Design review of a minibinder against Nocardia 3-demethylubiquinone-9 3-methyltransferase

An arginine set among the leucines of a largely hydrophobic helix was the most distinctive residue of this site on Nocardia 3-demethylubiquinone-9 3-methyltransferase.

Target sequence: MRDPYWNHNTHYHPWLLAQLPATADTALDIGCGDGLLARKLARHCPSVLGVDIDAPVLAGAAPAPNVTYRQADFRYLTGTFDYVTAVATLHHVPVDEGLTALRRLVAPGGTLAVVGLWSMSLRADYDYLLRYPLIRAVDLLYRKSDPPAPTHDPEETLDDIRRSAAEILPGATIRKRLLWRYTLLWHRPASG

The starting design was a helical minibinder of 88 residues: GLDIEDIFEDLSWFYFTKKEIKKLLKQSKAFSKYLKDLLKKAENGDDDFTDFFDDDDFDIDEIIKILKKFIKEYEDIIDYFEKKLKKA

The two are predicted to dock like this:
Amino acid sequence: MRDPYWNHNTHYHPWLLAQLPATADTALDIGCGDGLLARKLARHCPSVLGVDIDAPVLAGAAPAPNVTYRQADFRYLTGTFDYVTAVATLHHVPVDEGLTALRRLVAPGGTLAVVGLWSMSLRADYDYLLRYPLIRAVDLLYRKSDPPAPTHDPEETLDDIRRSAAEILPGATIRKRLLWRYTLLWHRPASG
Amino acid sequence: GLDIEDIFEDLSWFYFTKKEIKKLLKQSKAFSKYLKDLLKKAENGDDDFTDFFDDDDFDIDEIIKILKKFIKEYEDIIDYFEKKLKKA
Repeated sequence: MRDPYWNHNTHYHPWLLAQLPATADTALDIGCGDGLLARKLARHCPSVLGVDIDAPVLAGAAPAPNVTYRQADFRYLTGTFDYVTAVATLHHVPVDEGLTALRRLVAPGGTLAVVGLWSMSLRADYDYLLRYPLIRAVDLLYRKSDPPAPTHDPEETLDDIRRSAAEILPGATIRKRLLWRYTLLWHRPASG
Repeated sequence: GLDIEDIFEDLSWFYFTKKEIKKLLKQSKAFSKYLKDLLKKAENGDDDFTDFFDDDDFDIDEIIKILKKFIKEYEDIIDYFEKKLKKA
């Protein structure tokens, strides 16, 4: 079944789905928007909760039998989940606060997967200048449905995010990705 | 750093048609040529090149190293698309 649109966030849905543990009973998608990723997770996970702070966006979310949508700020959400995703959401809050909240939501033995944005600078990120023609070409070829959405400018650098993750999510891996995103993967110890 | 293997992983999640692969290949080859021309200007001390960069932050040896790295990466990207075109 084809996605209704493609953008720099949905491009990473294959990576996010690949991280879903086969044994996961529950998943939480933070910043779920219209629920597209949540519904994809629900094909392989018995219970999915999608949360977003923006009620109008959630009103457009298509229903699915094992998906619940809730308006919530993830920083105050309670419970734990076997798989937690956050796409283009973490940069809306201070990174220390955001990662601390995400850690709390991951069940022991669970997995956290983040697709995020960082505050880019020429000194740290000049390697993207090399890739810009490729990225532009791909955008032109593959951009079929890119509804305008307000972007929130990230305020933390990738080094800020790495430093915070090293303290709050020990063992997390963070990788730069082609389409202006980083991926963060963290596996919570089963004894924790 | 954005490593070449991460670029290939990202590219693997697209479903390009043969026509789209041909277009990407053409654009990658064109940019590779542009980078090679830039490298030649940098190595020869061409006035147009030096006027383009800020003197205070200018280190020609570092820029040459960066251009050589970029050219190598685009050669690898071209090879990737050529192989993909063969299989499409």

All structures and effects on binding described here were computed, and none was tested by experiment. Each round was compared with the template, meaning the best design up to that point.

1. The first replacement was phenylalanine 31 to tyrosine, in the binder's second helix, where the ring rested on target Leu130 and Pro133. Predicted affinity increased, and the variant became the template. Tyr31 touched only Pro133, while binder Phe52 and Phe58 newly reached target Leu129 and Tyr126, respectively. The benefit may have come from a closer fit of the surrounding surface.

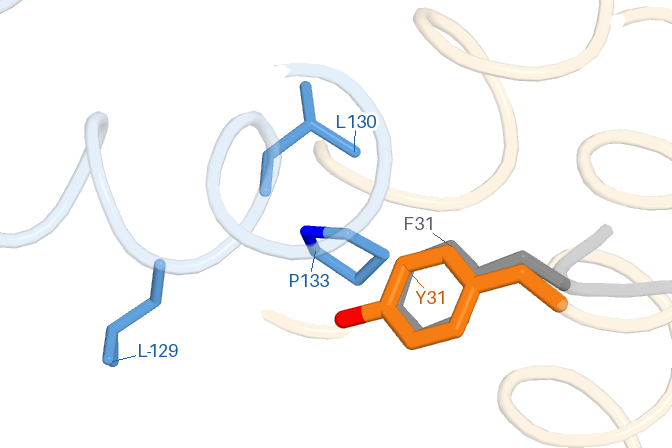
Phenylalanine 31 to tyrosine near target Leu129, Leu130 and Pro133, with the old side chain in gray, the new one in orange and target residues in blue. Here and below, any dashes link polar atoms that lie close in one sampled model; the description keeps to bonds found in a majority of the models.

2. Aspartate 10, in the first helix, was changed to asparagine. The aspartate had hydrogen-bonded to target His11, Tyr12 and the Leu178 backbone, and lay against Arg177. The variant ranked far lower and was dropped. It could not be placed reliably on the target, so its contacts were unknown. The polar network probably depended on a charged carboxylate with both oxygens available as acceptors.

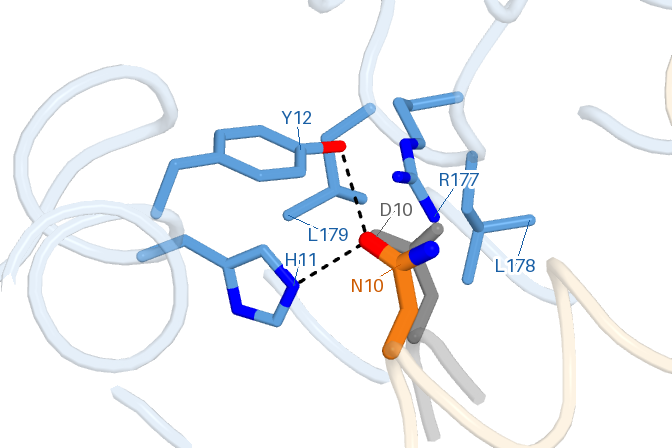
Aspartate 10 to asparagine, with target His11, Tyr12, Arg177 and Leu178.

3. In the fourth helix, tyrosine 74 to phenylalanine altered a residue that hydrogen-bonded to the backbone of target Leu130. This design came out behind in the prediction, and the template stayed. No dependable bound arrangement emerged, but the result suggested that a purely nonpolar side chain suited this position poorly.

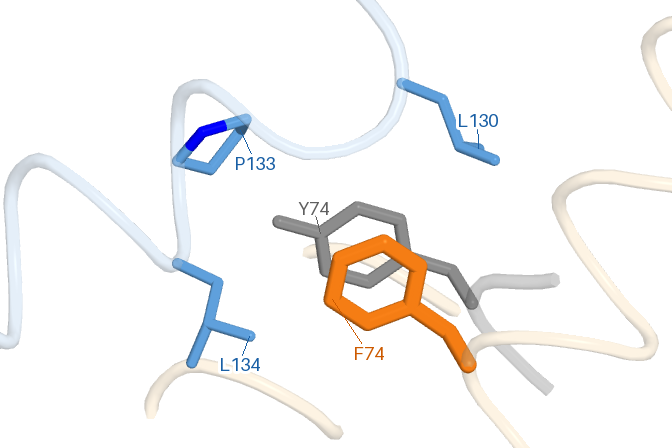
Tyrosine 74 to phenylalanine, with target Leu130, Pro133 and Leu134.

4. Tyrosine 15, in the loop after the first helix, was changed to tryptophan. Its backbone had formed a hydrogen bond with target Tyr142. Predicted affinity decreased sharply, so tyrosine was retained. The variant's position on the target was uncertain, and a backbone contact alone did not explain such sensitivity to the side chain.

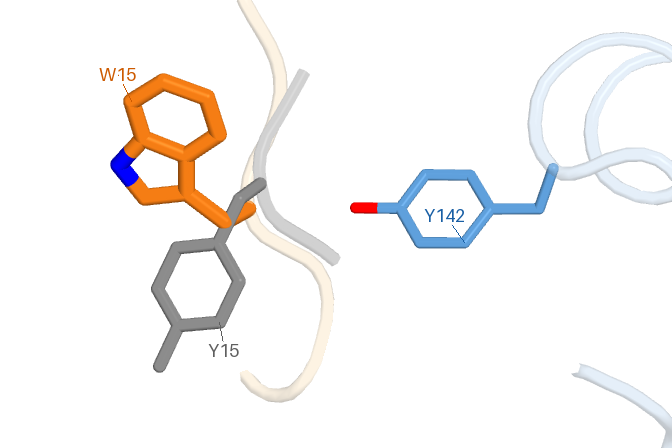
Tyrosine 15 to tryptophan, with target Tyr142.

5. Near the binder's amino terminus, leucine 2 to lysine changed a residue that nestled among target Tyr128, Arg131, Lys176 and Arg177, with its backbone hydrogen-bonded to Arg131. The variant ranked lower and was set aside. Lys2 made no persistent contact, although binder Leu11 now touched target Leu178. The basic surroundings probably repelled the added positive charge.

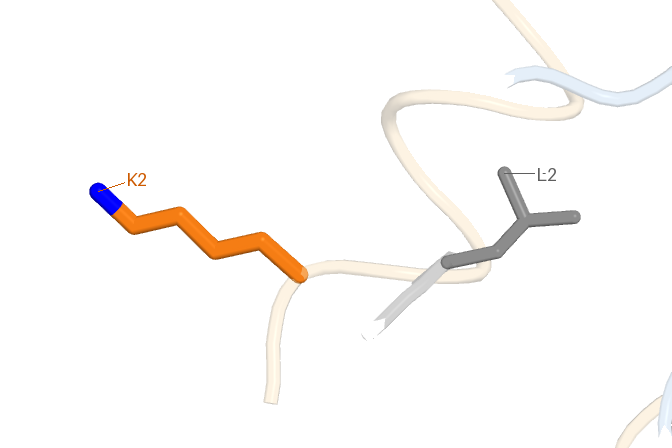
Leucine 2 to lysine, with the old binder superimposed on the new pose and no target residue near enough to be drawn.

6. Tyrosine 74, still hydrogen-bonded to the target Leu130 backbone, was changed to glutamate. Predicted affinity increased greatly, making this the new template. Glu74 formed a salt bridge with target Arg131. Binder Asp10 gained a salt bridge with target Arg177 and lost its bond to the Leu178 backbone, while the backbone bond of binder Leu2 moved from target Arg131 to Asp127. Better pairing with the target's arginines was the likely reason for the gain.

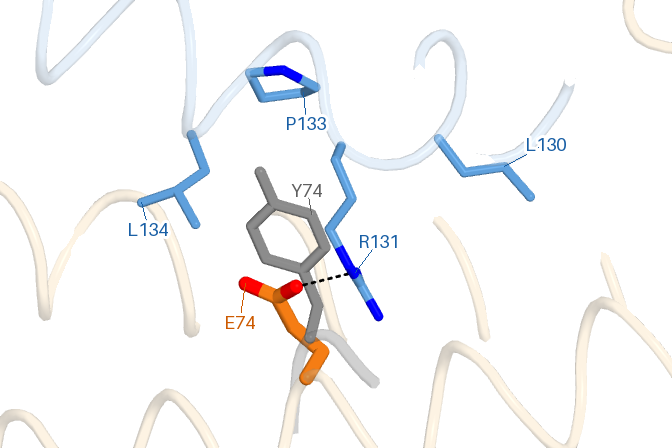
Tyrosine 74 to glutamate, with target Leu130, Arg131, Pro133 and Leu134.

7. Glutamate 74 to arginine reversed the charge of the residue paired with target Arg131. The design fell far behind in the prediction, and Glu74 stayed. Arg74 hydrogen-bonded to the target Leu130 backbone, as tyrosine had, but the salt bridge was gone. Complementing Arg131 therefore appeared to matter more than reaching that backbone.

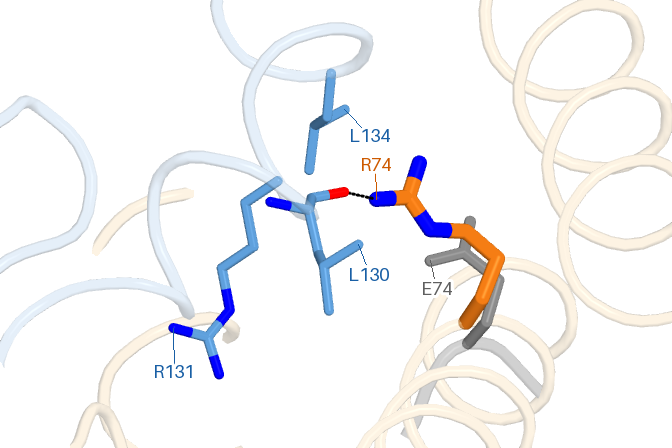
Glutamate 74 to arginine, with target Leu130, Arg131 and Leu134.

8. One helical turn away, phenylalanine 70 to arginine replaced a ring lying against target Asp127, Leu130 and Arg131. This was predicted to be severely damaging and was not kept. Arg70 hydrogen-bonded to the Leu130 backbone but brought its charge close to Arg131, and binder Glu74 lost its salt bridge. Repulsion and the broken pairing probably outweighed the new bond.

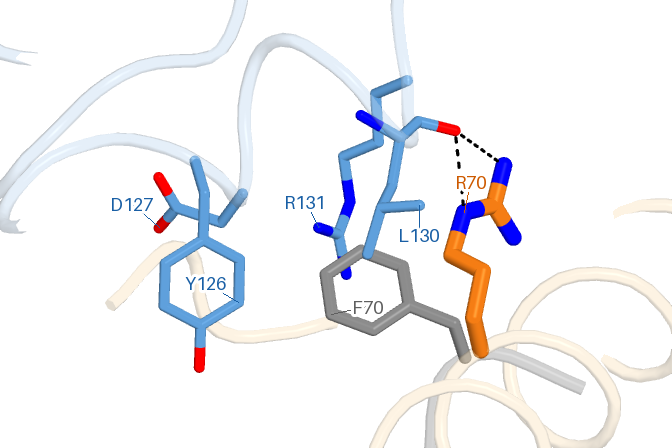
Phenylalanine 70 to arginine, with target Tyr126, Asp127, Leu130 and Arg131.

9. Glutamate 20, which leaned on target Leu141 from the second helix, was changed to glutamine. The ranking was essentially unchanged, and the template stayed. Gln20 kept the same contact, suggesting that charge mattered little here. Elsewhere, binder Trp13 reached target Arg177 and binder Asp57 reached target Arg123, while binder Phe16 left Leu141.

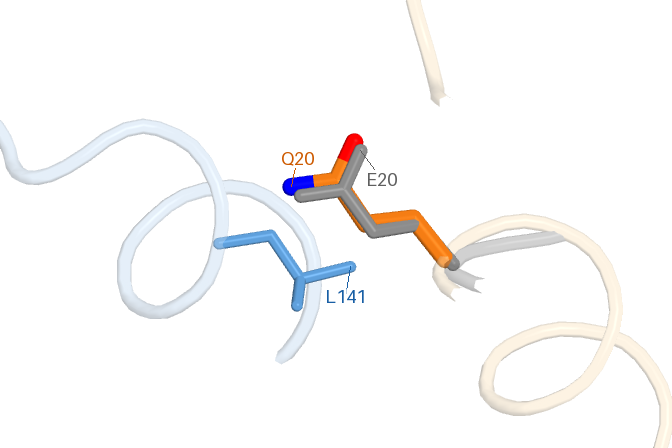
Glutamate 20 to glutamine, with target Leu141.

10. In the first helix, glutamate 9 to threonine replaced a salt-bridge partner of target Arg177. Predicted affinity decreased, and glutamate was retained. Thr9 only grazed the arginine, and binder Asp10 also lost its salt bridge to it, though it regained the bond to the target Leu178 backbone. A short, neutral side chain apparently left Arg177 less well compensated.

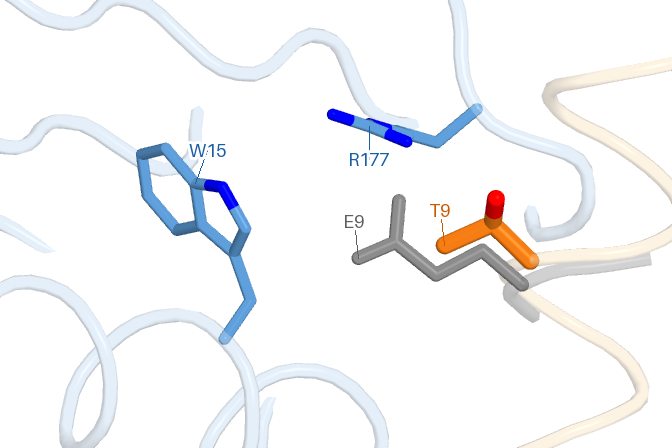
Glutamate 9 to threonine, with target Trp15 and Arg177.

11. Phenylalanine 14 to tryptophan enlarged a loop residue seated among target Trp6, His11, Val138 and Tyr142. The variant ranked far lower and was discarded. Trp14 kept those neighbors and added target Leu178 and Leu179, while binder Asp10 lost its backbone bond to target His11 and gained a bond to the Leu178 backbone. Despite touching more of the target, the bulkier ring may have disturbed the adjacent polar network.

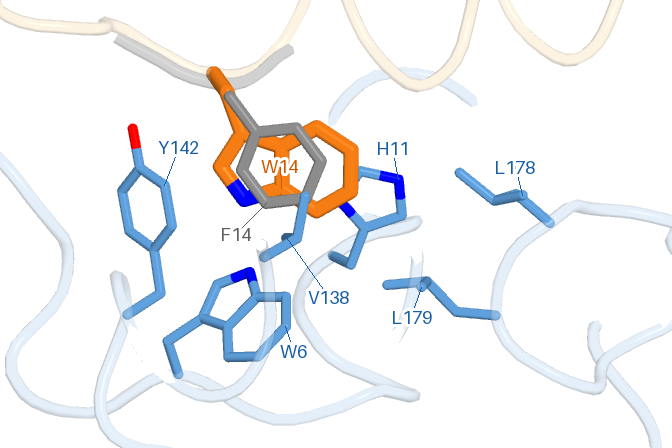
Phenylalanine 14 to tryptophan, with target Trp6, His11, Val138, Tyr142, Leu178 and Leu179.

12. Aspartate 6, in the first helix, was changed to lysine. It had formed a salt bridge with target Arg175 and, through its backbone, a hydrogen bond with Arg177. A large decrease in predicted affinity left the template as it was. Lys6 lay against both arginines without either bond, consistent with this basic strand favoring an acidic partner.

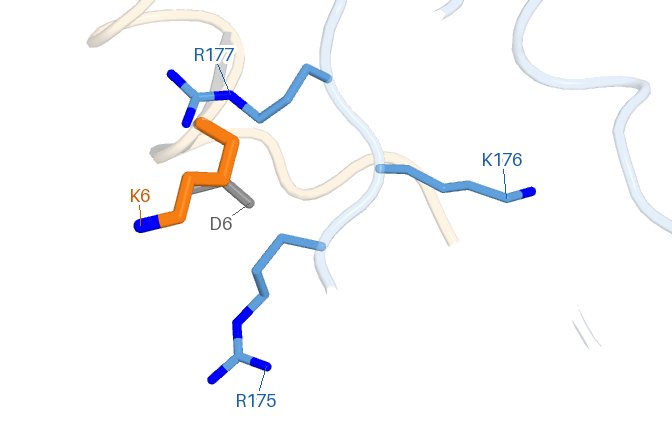
Aspartate 6 to lysine, with target Arg175, Lys176 and Arg177.

13. This round combined isoleucine 7 to valine, tryptophan 13 to tyrosine, phenylalanine 58 to arginine and phenylalanine 70 to tyrosine. In the first helix, Ile7 had touched target Arg131, and Trp13 had covered target His11, Tyr12, Pro14 and Trp15. Loop residue Phe58 had met target Arg123 and Tyr126, and Phe70 had rested on target Asp127, Leu130 and Arg131. The combination came out ahead in the prediction and became the template. Val7 now touched target Leu178, Tyr13 kept the old partners except Tyr12, and Tyr70 preserved the phenylalanine's contacts. Arg58 stayed against Tyr126 and hydrogen-bonded to the Arg123 backbone. Binder Asp10 exchanged a bond to His11 for one to the Leu178 backbone. The new backbone bonds may have helped, but no replacement could be credited individually.

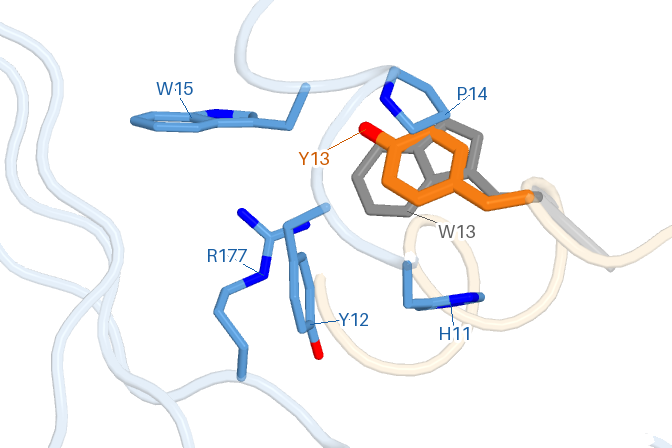
Tryptophan 13 to tyrosine, with target His11, Tyr12, Pro14 and Trp15.

14. Glycine 1, which only brushed target Asp127 and Lys176, was changed to serine. The replacement was predicted to be tolerated, with no clear gain, and was not adopted. Ser1 made the same faint contacts, probably because the terminus lay at the edge of the interface.

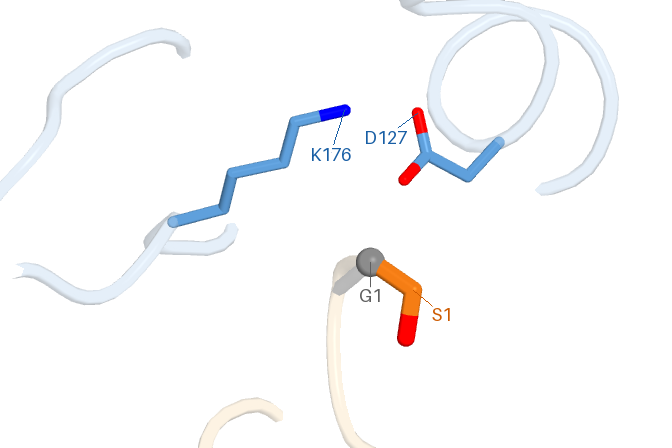
Glycine 1 to serine, with target Asp127 and Lys176.

15. Glutamate 20 to glutamine was tried on the updated template, where the glutamate still touched target Leu141. The two designs ranked about level, so glutamate stayed. Gln20 kept the contact and added a hydrogen bond to the Leu141 backbone, which may merely have substituted for a bond to water.

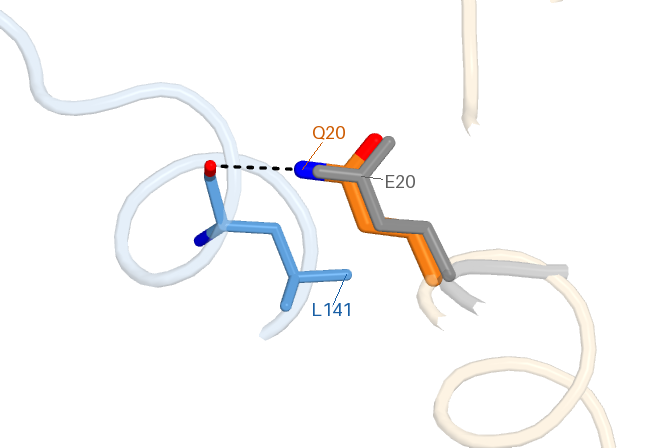
Glutamate 20 to glutamine in the updated template, with target Leu141.

The best design came from round 13 and ranked far higher than the start. It carried Val7, Tyr13, Tyr31, Arg58, Tyr70 and Glu74.

Final sequence: GLDIEDVFEDLSYFYFTKKEIKKLLKQSKAYSKYLKDLLKKAENGDDDFTDFFDDDDRDIDEIIKILKKYIKEEEDIIDYFEKKLKKA

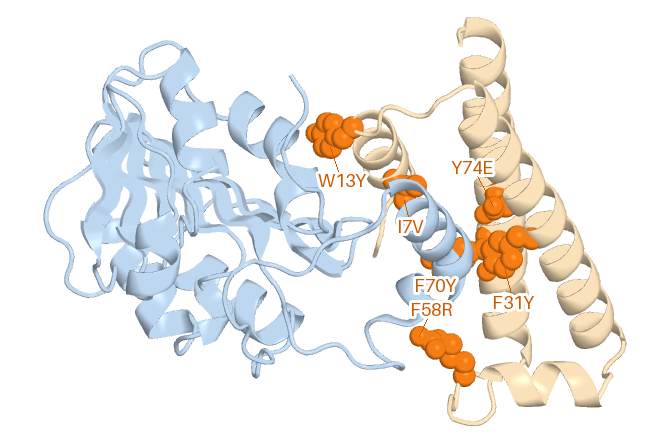
The final complex, with the target in pale blue, the binder in pale orange and side chains that differ from the start as orange spheres.

The predictions favored a binder that met the target's arginines with acidic side chains. In the final model, binder Glu73 and Glu74 paired with target Arg131, Asp3 and Asp6 with Arg175, Glu9 and Asp10 with Arg177, and Asp57 with Arg123. Individual replacements supported this preference at positions 6, 9, 10 and 74, while the other pairings were not probed.

Around those charges, the predictions favored hydrophobic and aromatic side chains of fitting size: binder Leu2 against target Tyr128 and its basic neighbors, Phe14 among target Trp6, Val138 and Tyr142, Tyr31 over target Pro133, and an aromatic ring at 70 over target Leu130. Binder positions 1 and 20 accepted the mild changes tried. The predictions argued against tryptophan at 14 or 15, phenylalanine at 74, removing the charge at 9 or 10, and placing positive charge at 2, 6, 70 or 74, where it faced the target's arginines.